Reading an antibody interface with a lumazine-binding domain protein

The starting design is an antibody Fv modelled against a lumazine-binding domain protein from Promicromonosporaceae. It sits mainly on its heavy-chain loops: CDR-H1 and CDR-H2 meet the end of the target chain, while CDR-H3 lies along a strand. All structures and binding outcomes here are computed, not measured.

Target: MVQAVVDAINDRDAELVAEMTTSGFHDHLEQTWLARGYLTDATIGATRDRAGPGTAYSEANTAAVNLTFTPEQADSSMTNGEPTTWSVLLVEQDGRWVVFDMGAG

Starting design: VH: EVQLVESGGGVVQPGRSLRLSCAASGFTFSFYGMHWVRQAPGRGLEWVAVIKFDPIDKHYVDSVKGRFTISRDNSKNTLYLQMNSLRAEDTAVYFCASSGYSIDQGIAYWGQGTLVTVSS VL: DIQMTQSPSSLSASVGDRVTITCRASQSVDDELNWYQQKPGKAPNLLIFAASRLKSGVPSRFSGSGSGTEFTLTISSLQPEDFAAYYCLQLESSPRTFGQGTRLEIK

Predicted structure:
């Protein structure tokens, strides 16, 4: 679940994050949110039954979830302390959901 | 500090090709959608194309469909625009732009632009 | 495609004046409307997003209002540095479309 991924990132628990993400996205997170920054005050927003039509997993069994959070100590493309809404993309693999991407726009 | 620097503009004849590049720095490039916006000399702004944070997700203005290809290489923090079959009406300054920190900000950060002149 | 029509196309005003620029959409864009300022020879800058939200760092004399098909950008007390072109952009549908622009000249 998306909240569990956010909690694991903020705790810097790379092993737990790896269990909830695709391997490619986990490698990306190692260089980004696992290295610096926090997603505070996270809340789950709108949910769609599939990710956008151009995703790497365009078959059925994907989802997109809006995540609103307040970034802290994040990179300069963000305004730390201001609520930010991103899209989190998930795919079902072997009967479980994992995050394969997240971003703004 | 967000920086976007375009390159690859120049003078070319109609029917020829150019590839524009945009080097991004100061932020995590892969999290953000990227755009090309152009401005003909003395004219207004025209949105050209977007590639979202998932690089398969691309959209174009009708006048460039089939001729232009937007792409990105997240390992190099670089956005590209491949422009084929160039026409005189493609003459413009081409701006690289990124989405803002939130979905609702749309197009928020801009480069300084690179000039493309298509003339015989 | 959604057409965006700005008015006026050009405007002269004095420092301290209140200036209003309007943008009309050919169909509803809800609140998916941004305003940009572009100074001569420079890239555009985002002023207002989601019709009425001021981007961080933009002076409070700028404000935006409207929804659906009619939108306004207001400068409450014009300053010398506000000489620029102003553009609206709709992001409700693809392709994204700009208004034709408004050139603001300071007397």
């Amino acid at each position: 679940m998306v909240q569990a991924v956010v909690d694991a990132i903020n705790d810097r628990d790379a092993e737990l994050v790896a269990e909830m993400t695709t391997s490619g996205f986990h490698d990306h997170l190692e260089q980004t949110w696992l290295a610096r920054g926090y997603l505070t005050d996270a809340t789950i927003g709108a949910t769609r039954d599939r990710a956008g039509p151009g995703t790497a997993y365009s078959e059925a069994n994907t989802a997109a979830v809006n995540l609103t959070f307040t970034p802290e100590q994040a990179d300069s493309s963000m305004t730390n302390g201001e609520p930010t809404t991103w899209s989190v993309l998930l795919v079902e693999q072997d009967g479980r959901w994992v995050v394969f991407d997240m971003g703004a726009g | 500090e967000v920086q976007l620097v375009e390159s690859g503009g120049g003078v070319v004849q109609p029917g020829r090709s150019l590839r524009l590049s945009c080097a991004a720095s100061g932020f995590t490039f892969s999290f953000y959608g990227m755009h090309w916006v152009r401005q003909a000399p003395g004219r207004g702004l025209e949105w050209v194309a977007v590639i979202k944070f998932d690089p398969i997700d691309k959209h174009y203005v009708d006048s460039v469909k089939g001729r232009f290809t937007i792409s990105r290489d997240n390992s190099k923090n670089t956005l590209y625009l491949q422009m084929n079959s160039l026409r005189a009406e493609d003459t413009a300054v081409y701006f690289c732009a990124s989405s803002g920190y939130s979905i609702d900000q749309g197009i928020a950060y801009w480069g300084q632009g690179t000039l493309v002149t298509v003339s015989s | 495609d959604i057409q965006m029509t700005q008015s006026p196309s050009s405007l002269s005003a004095s420092v301290g004046d209140r200036v209003t620029i309007t943008c009309r959409a050919s169909q509803s864009v809800d609140d998916e409307l941004n305003w940009y300022q572009q100074k001569p020879g420079k890239a555009p800058n985002l002023l207002i997003f989601a019709a009425s939200r001021l981007k961080s760092g933009v002076p409070s004399r700028f404000s935006g209002s409207g929804s659906g098909t009619e939108f306004t950008l207001t400068i409450s007390s014009l300053q010398p540095e506000d000489f620029a072109a102003y553009y609206c952009l709709q992001l409700e549908s693809s392709p994204r479309t700009f208004g034709q622009g408004t050139r603001l000249e300071i007397k």

Numbering is sequential along each chain, not by an antibody scheme. Each design mutates the template, meaning the best design so far, and is compared with it.

1. Is heavy-chain Phe53 to Tyr predicted to bind better or worse than the template? Result: Much worse. In CDR-H2, Phe53 rests against target Ser87, Leu89, Asp101 to Gly103, and Gly105. Tyrosine adds only a hydroxyl, yet the model cannot place the variant reliably, and the contacts do not explain why.

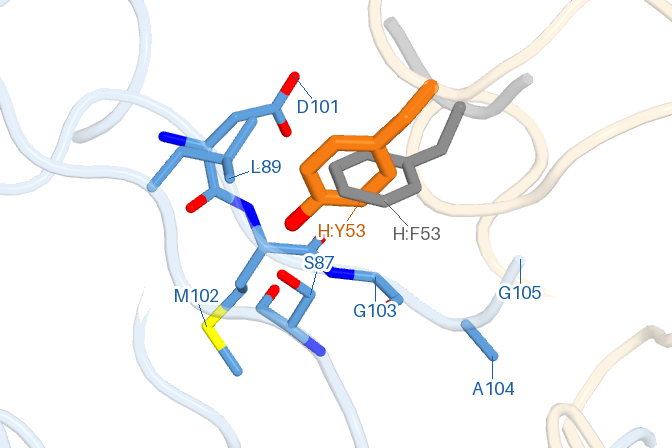
Heavy-chain Phe53 to Tyr, overlaid on the template pose near target Leu89 and Met102, with the old side chain gray, the new orange and target residues blue. These views use one predicted model apiece and draw its polar contacts as dashes; a bond that most other predictions lack is treated as absent in the text.

2. Is predicted binding gained or reduced with heavy-chain Gly33 to Ile? Result: Greatly reduced. This CDR-H1 glycine makes a backbone-to-backbone hydrogen bond with target Ala104, and no dependable pose survives its replacement. Such a close approach probably leaves little room for a side chain.

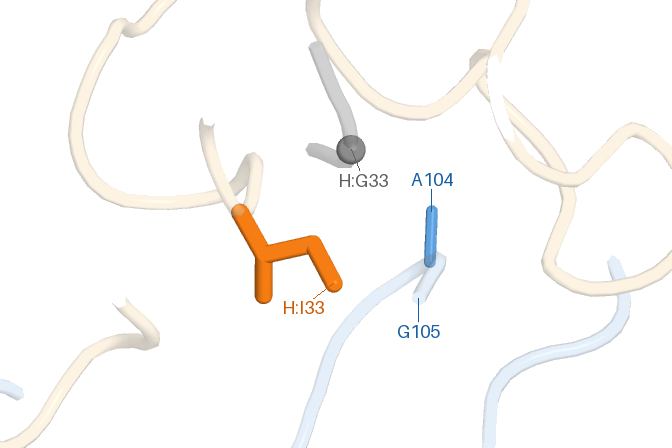
Heavy-chain Gly33 to Ile beside target Ala104 and Gly105.

3. How does heavy-chain Tyr32 to Phe alter modelled recognition of the target? Result: Recognition worsens sharply. Tyr32, in CDR-H1, hydrogen-bonds to target Ser77 and lies against Ser77 and Ala104. Phenylalanine keeps the ring, so the hydroxyl appears to matter, though the variant's placement is too uncertain to show how.

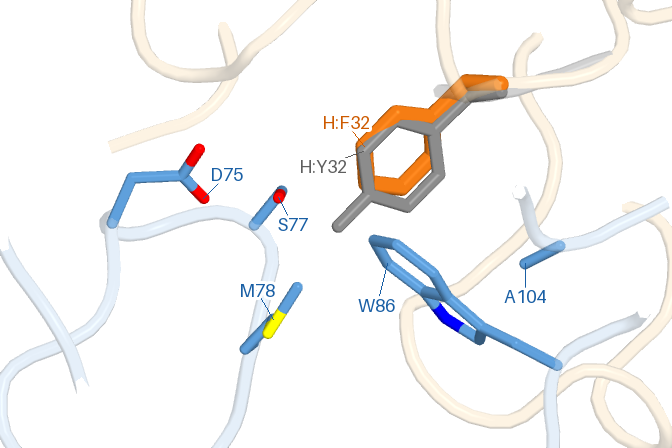
Heavy-chain Tyr32 to Phe, overlaid on the template pose near target Ser77 and Ala104.

4. In the model, does heavy-chain Tyr101 to Thr tighten or loosen the complex? Result: It loosens it greatly. This CDR-H3 tyrosine covers target Met78, Thr79 and Thr84 and hydrogen-bonds to Glu82, while its backbone bonds to Trp86. The variant finds no convincing fit, perhaps because threonine is too short to span that surface.

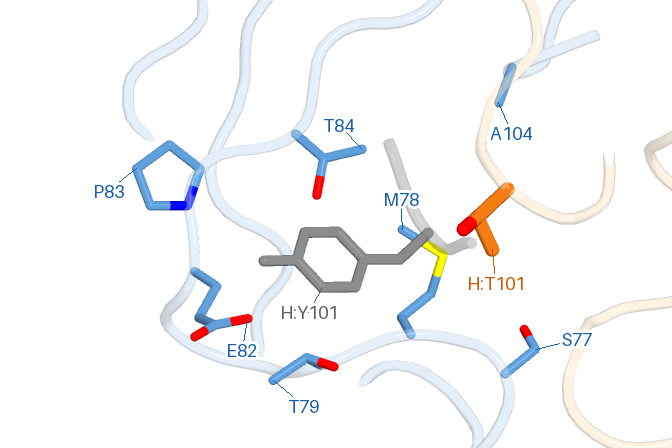
Heavy-chain Tyr101 to Thr near target Met78, Glu82 and Thr84.

5. After heavy-chain Phe31 to Leu, how well is the antibody expected to bind? Result: Probably far less well. Phe31, in CDR-H1, nestles among target His28, Thr32, Trp33 and Trp86, with a backbone bond to Ala104. Leucine gives no trustworthy pose. It is still hydrophobic, but this aromatic pocket may need a flat ring.

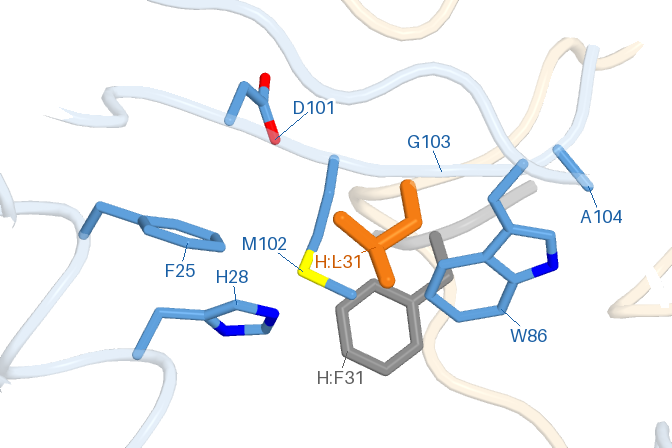
Heavy-chain Phe31 to Leu, overlaid on the template pose near target His28 and Trp86.

6. Is heavy-chain Tyr101 to Ile predicted to be better, worse or a tie? Result: Worse, by a wide margin. As with threonine, the model cannot settle the complex. Both replacements branch near the backbone and lack a ring, suggesting that hydrophobicity alone is insufficient beside target Met78.

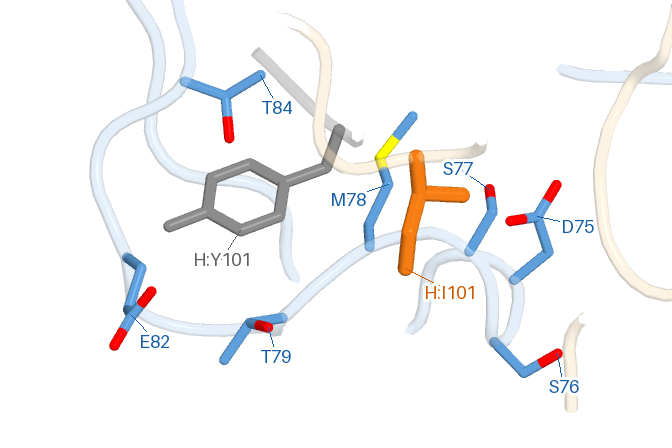
Heavy-chain Tyr101 to Ile, overlaid on the template pose near target Met78 and Thr79.

7. Should heavy-chain Ser102 to Arg bind better or worse, according to the model? Result: Far worse. Ser102, in CDR-H3, touches target Thr84 and hydrogen-bonds to the Thr85 backbone. Arginine leaves the pose unresolved, plausibly because a long, charged side chain cannot reproduce that short-range bond.

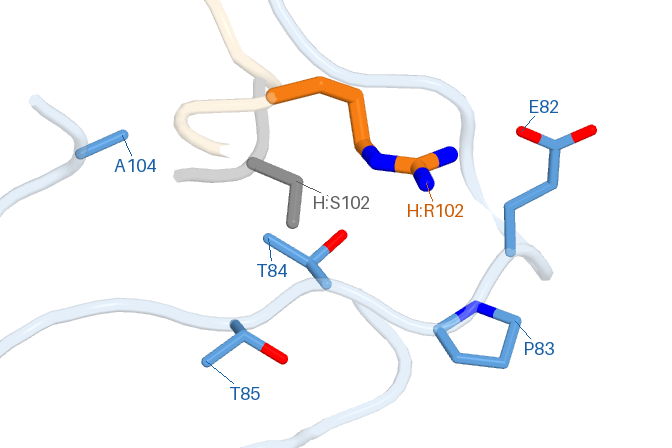
Heavy-chain Ser102 to Arg, overlaid on the template pose near target Thr84 and Thr85.

8. Is computed binding gained or reduced with heavy-chain Phe53 to Tyr and Asp54 to Ser, plus light-chain Ser56 to Asp? Result: Neither; it is about the same, and the template stays. Tyr53 now seats, trading target Ser87 for Ala104. Ser54 only brushes target Thr55, where Asp54 packed. Light-chain Asp56, in CDR-L2, brings like charge near target Glu82, which loses its bond to heavy-chain Tyr101. Heavy-chain Gly26 and Tyr32 gain contacts with target Ser77 and Trp86, respectively. Gains and losses may cancel, and Tyr53 evidently depends on its context.

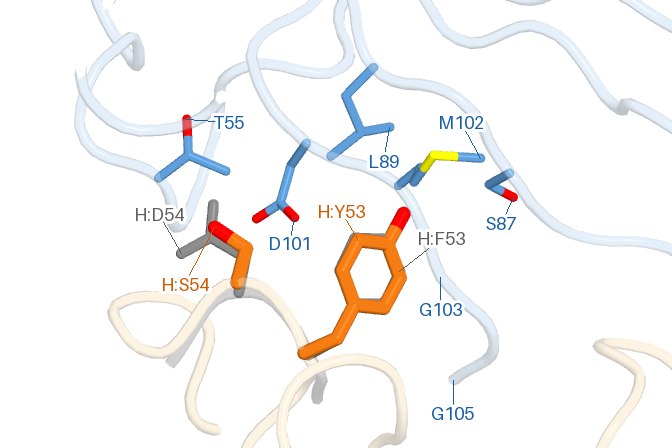
Heavy-chain Phe53 to Tyr and Asp54 to Ser near target Thr55, Leu89 and Asp101.

9. How does modelled recognition respond to heavy-chain Gly33 to Leu and Tyr109 to Arg, with light-chain Ser56 to Glu? Result: It worsens greatly, with no reliable pose. Tyr109, in CDR-H3, only grazes target Ser77, as light-chain Ser56 does Glu82. Crowding at heavy-chain position 33 would fit the isoleucine result, but the mutations cannot be separated.

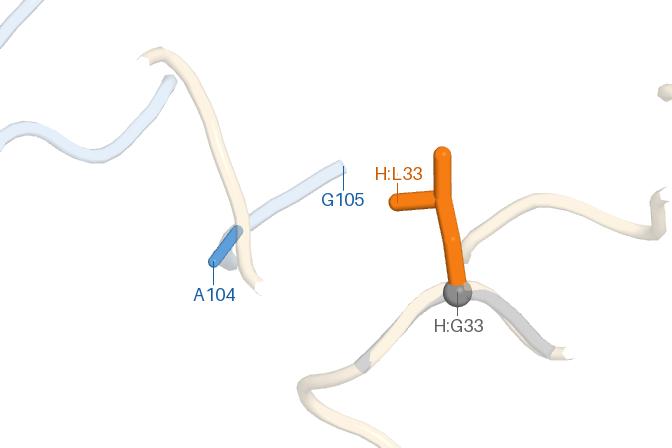
Heavy-chain Gly33 to Leu, overlaid on the template pose beside target Ala104 and Gly105.

10. Do heavy-chain Phe31 to Trp, Phe53 to Tyr and Ile103 to Pro tighten or loosen the modelled complex? Result: They loosen it severely. Ile103, in CDR-H3, lies along target Thr85 to Ser87 and pairs with the Thr85 backbone. Proline lacks an amide hydrogen for such pairing, and tryptophan may overfill the Phe31 pocket. Without a credible pose, both explanations remain guesses.

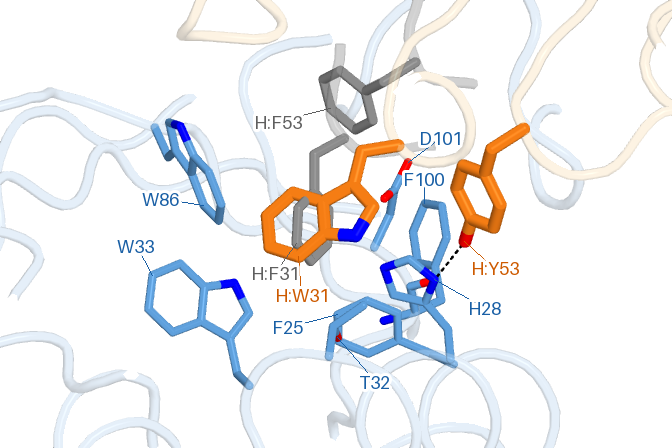
Heavy-chain Phe31 to Trp and Phe53 to Tyr near target His28, Trp86 and Asp101.

11. After heavy-chain Ile56 to Val, Asp57 to Glu and Ile103 to Ser, what binding is expected? Result: Probably much weaker binding. Ile56 and Asp57, in CDR-H2, both touch target Gly54, and their replacements are conservative. Serine removes hydrophobic bulk from the target strand around Trp86, making it a plausible but unproven cause of the uncertain docking.

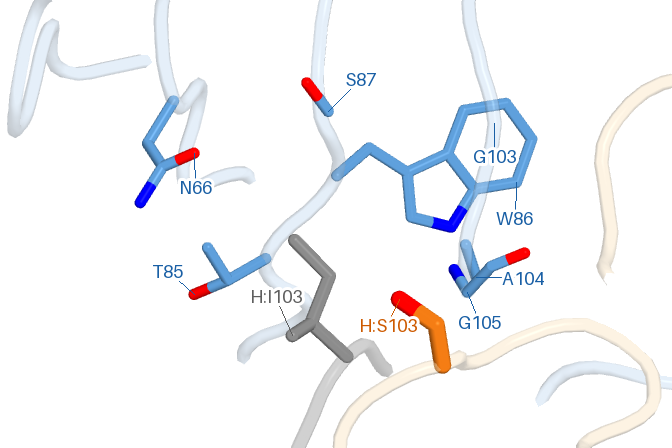
Heavy-chain Ile103 to Ser, overlaid on the template pose near target Thr85, Trp86 and Ser87.

12. Is the prediction better, worse or a tie for heavy-chain Phe31 to Leu, Ile103 to Leu and Tyr109 to Ile? Result: Worse. The design again lacks the ring facing target Trp33 and Trp86, and has no well-defined pose. The drop is milder than with Leu31 alone, for reasons the contacts do not reveal.

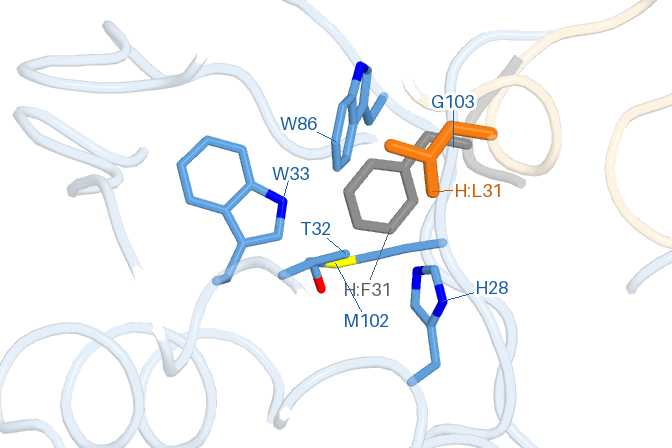
Heavy-chain Phe31 to Leu near target His28, Trp33 and Trp86.

13. Would heavy-chain Phe53 to Tyr, Ile56 to Phe and Ser102 to Asn be predicted to bind better or worse? Result: Worse. Each mutation enlarges a contact residue, including those facing target Gly54 and Thr85, and the model finds no firm placement. Crowding is possible, but no single mutation can be blamed.

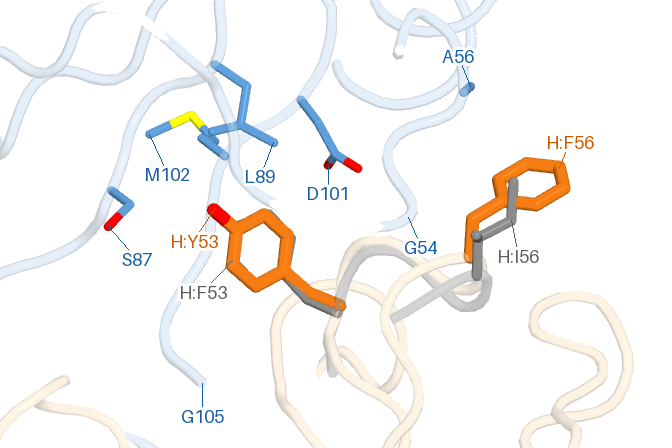
Heavy-chain Phe53 to Tyr and Ile56 to Phe near target Gly54, Leu89 and Met102.

14. Is predicted binding gained or reduced with heavy-chain Phe53 to Tyr, Asp54 to Val and Tyr101 to Phe? Result: Gained, and this design becomes the template. Tyr53 again trades target Ser87 for Ala104, and Val54 keeps the contact with Thr55. Phe101 gives up target Thr79, Glu82 and Thr84, but lies against Ser77 and Met78 and retains its backbone bond to Trp86. Heavy-chain Tyr32 also gains contact with Trp86.

The credit cannot be divided. Still, Tyr53 has seated only when Asp54 is also replaced, so removing negative charge near target Asp101 may help. At heavy-chain position 101, the ring seems more important than the hydroxyl.

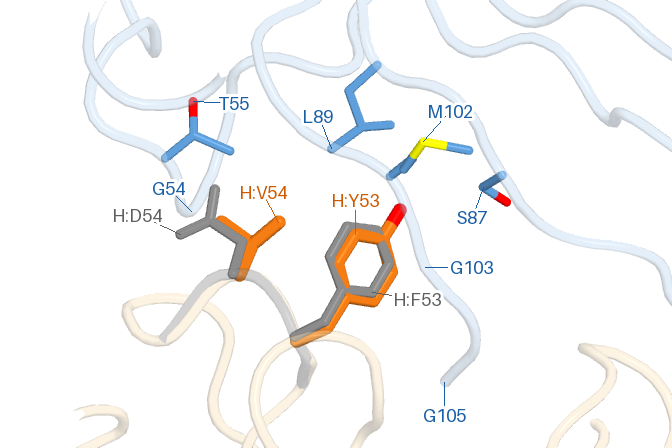
Heavy-chain Phe53 to Tyr and Asp54 to Val near target Thr55, Leu89 and Gly105.

15. How do heavy-chain Phe27 to Ile, Ser30 to Asp and Ser102 to Pro alter predicted recognition? Result: Recognition worsens markedly. In CDR-H1, Phe27 contacts target Ser77 and Ser30 hydrogen-bonds to His28. Proline removes the hydroxyl at position 102 and constrains CDR-H3 beside target Thr85. Any of these could explain the absence of a clear pose.

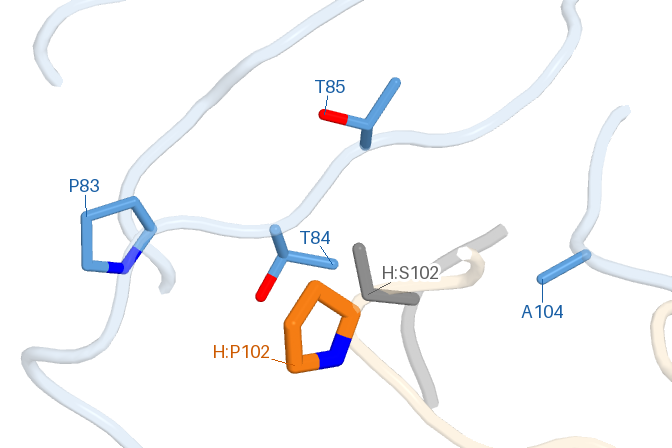
Heavy-chain Ser102 to Pro, overlaid on the template pose near target Thr84 and Thr85.

16. In the model, does heavy-chain Ser99 to Val tighten or loosen the complex? Result: It loosens it. Ser99, in CDR-H3, hydrogen-bonds to the backbone of target Ala104, whereas valine merely rests against that residue. Heavy-chain Phe31 also loses contact with target Met102. Nonpolar contact seems a poor substitute where a backbone group needs a partner.

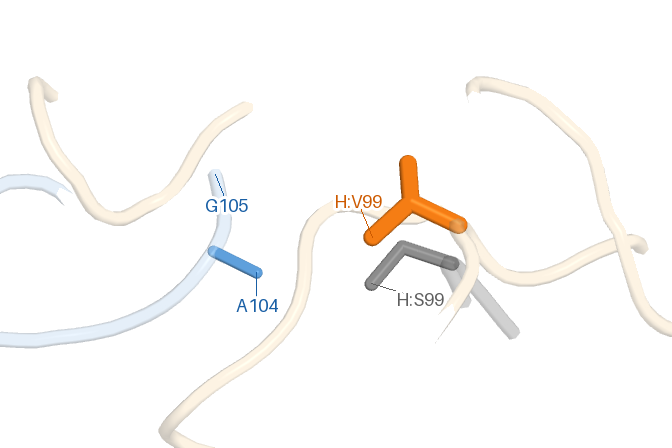
Heavy-chain Ser99 to Val beside target Ala104 and Gly105.

17. After heavy-chain Gly33 to Asn, how well should the modelled antibody bind? Result: Probably far less well. The backbone bond to target Ala104 gives way to an indeterminate pose. A polar side chain fares as poorly as the hydrophobic ones, pointing to a need for glycine's small size or backbone freedom.

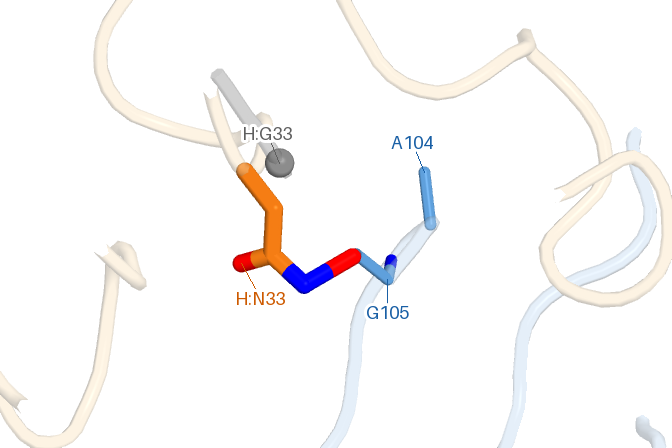
Heavy-chain Gly33 to Asn beside target Ala104 and Gly105.

18. Is heavy-chain Pro55 to Gly predicted to be better, worse or a tie? Result: Better, by a wide margin, and it becomes the template. Pro55, in CDR-H2, has no consistent target contact, and glycine only skims target Asp101, but the pose shifts. Heavy-chain Tyr53 swaps its backbone-to-backbone bond with target Gly105 for other hydrogen bonds to the Gly103 and Gly105 backbones. Heavy-chain Tyr32 picks up a bond to target Ser77, while Ser30 loses target His28 and Phe31 loses Met102. The benefit is probably indirect, with a more flexible loop letting neighbouring residues settle.

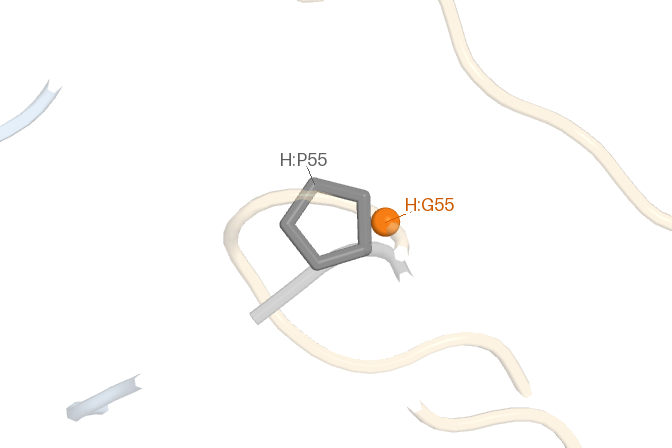
Heavy-chain Pro55 to Gly, with the earlier antibody overlaid on the new pose and no target residue near enough to draw.

This last design is the best overall, with a confidently modelled interface and predicted binding far better than at the start. It carries heavy-chain Phe53 to Tyr, Asp54 to Val, Pro55 to Gly and Tyr101 to Phe.

Final design: VH: EVQLVESGGGVVQPGRSLRLSCAASGFTFSFYGMHWVRQAPGRGLEWVAVIKYVGIDKHYVDSVKGRFTISRDNSKNTLYLQMNSLRAEDTAVYFCASSGFSIDQGIAYWGQGTLVTVSS VL: DIQMTQSPSSLSASVGDRVTITCRASQSVDDELNWYQQKPGKAPNLLIFAASRLKSGVPSRFSGSGSGTEFTLTISSLQPEDFAAYYCLQLESSPRTFGQGTRLEIK

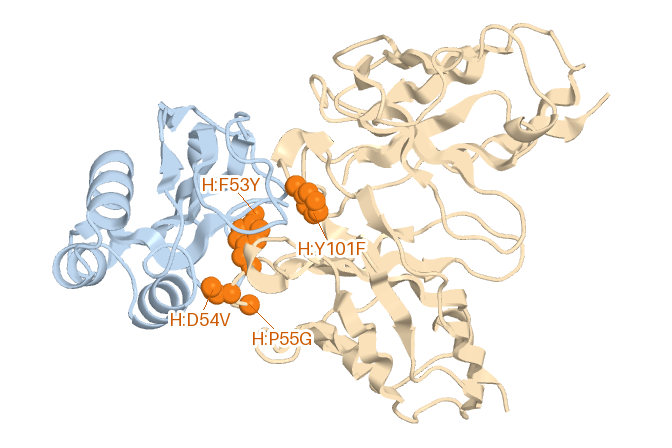
The whole final complex, with the target pale blue, the antibody pale orange and side chains that differ from the start as orange spheres.

What does this target want? The predictions favor close backbone recognition of target Ala104 and Gly105, using heavy-chain Gly33 and a small hydrogen-bonding Ser99. Around this they favor rings: heavy-chain Phe31 among target His28, Trp33 and Trp86, Tyr32 with its hydroxyl toward target Ser77, and an aromatic residue at heavy-chain position 101. Heavy-chain Ser102 and Ile103 follow the target strand at Thr85, although Ile103 is never mutated alone.

In CDR-H2, they favor Tyr53 across target Leu89 and Asp101 to Gly105, together with uncharged Val54 and flexible Gly55. The final model also has salt bridges from heavy-chain Lys52 to target Asp49, and from light-chain Asp30 and Glu92 to target Arg48, whose contributions are untested.

The heavy-chain changes the predictions disfavor are a bulky side chain at 33, loss of the ring at 31 or 101, loss of the hydroxyl at 32 or 99, a large replacement at 102, and Tyr53 while Asp54 remains.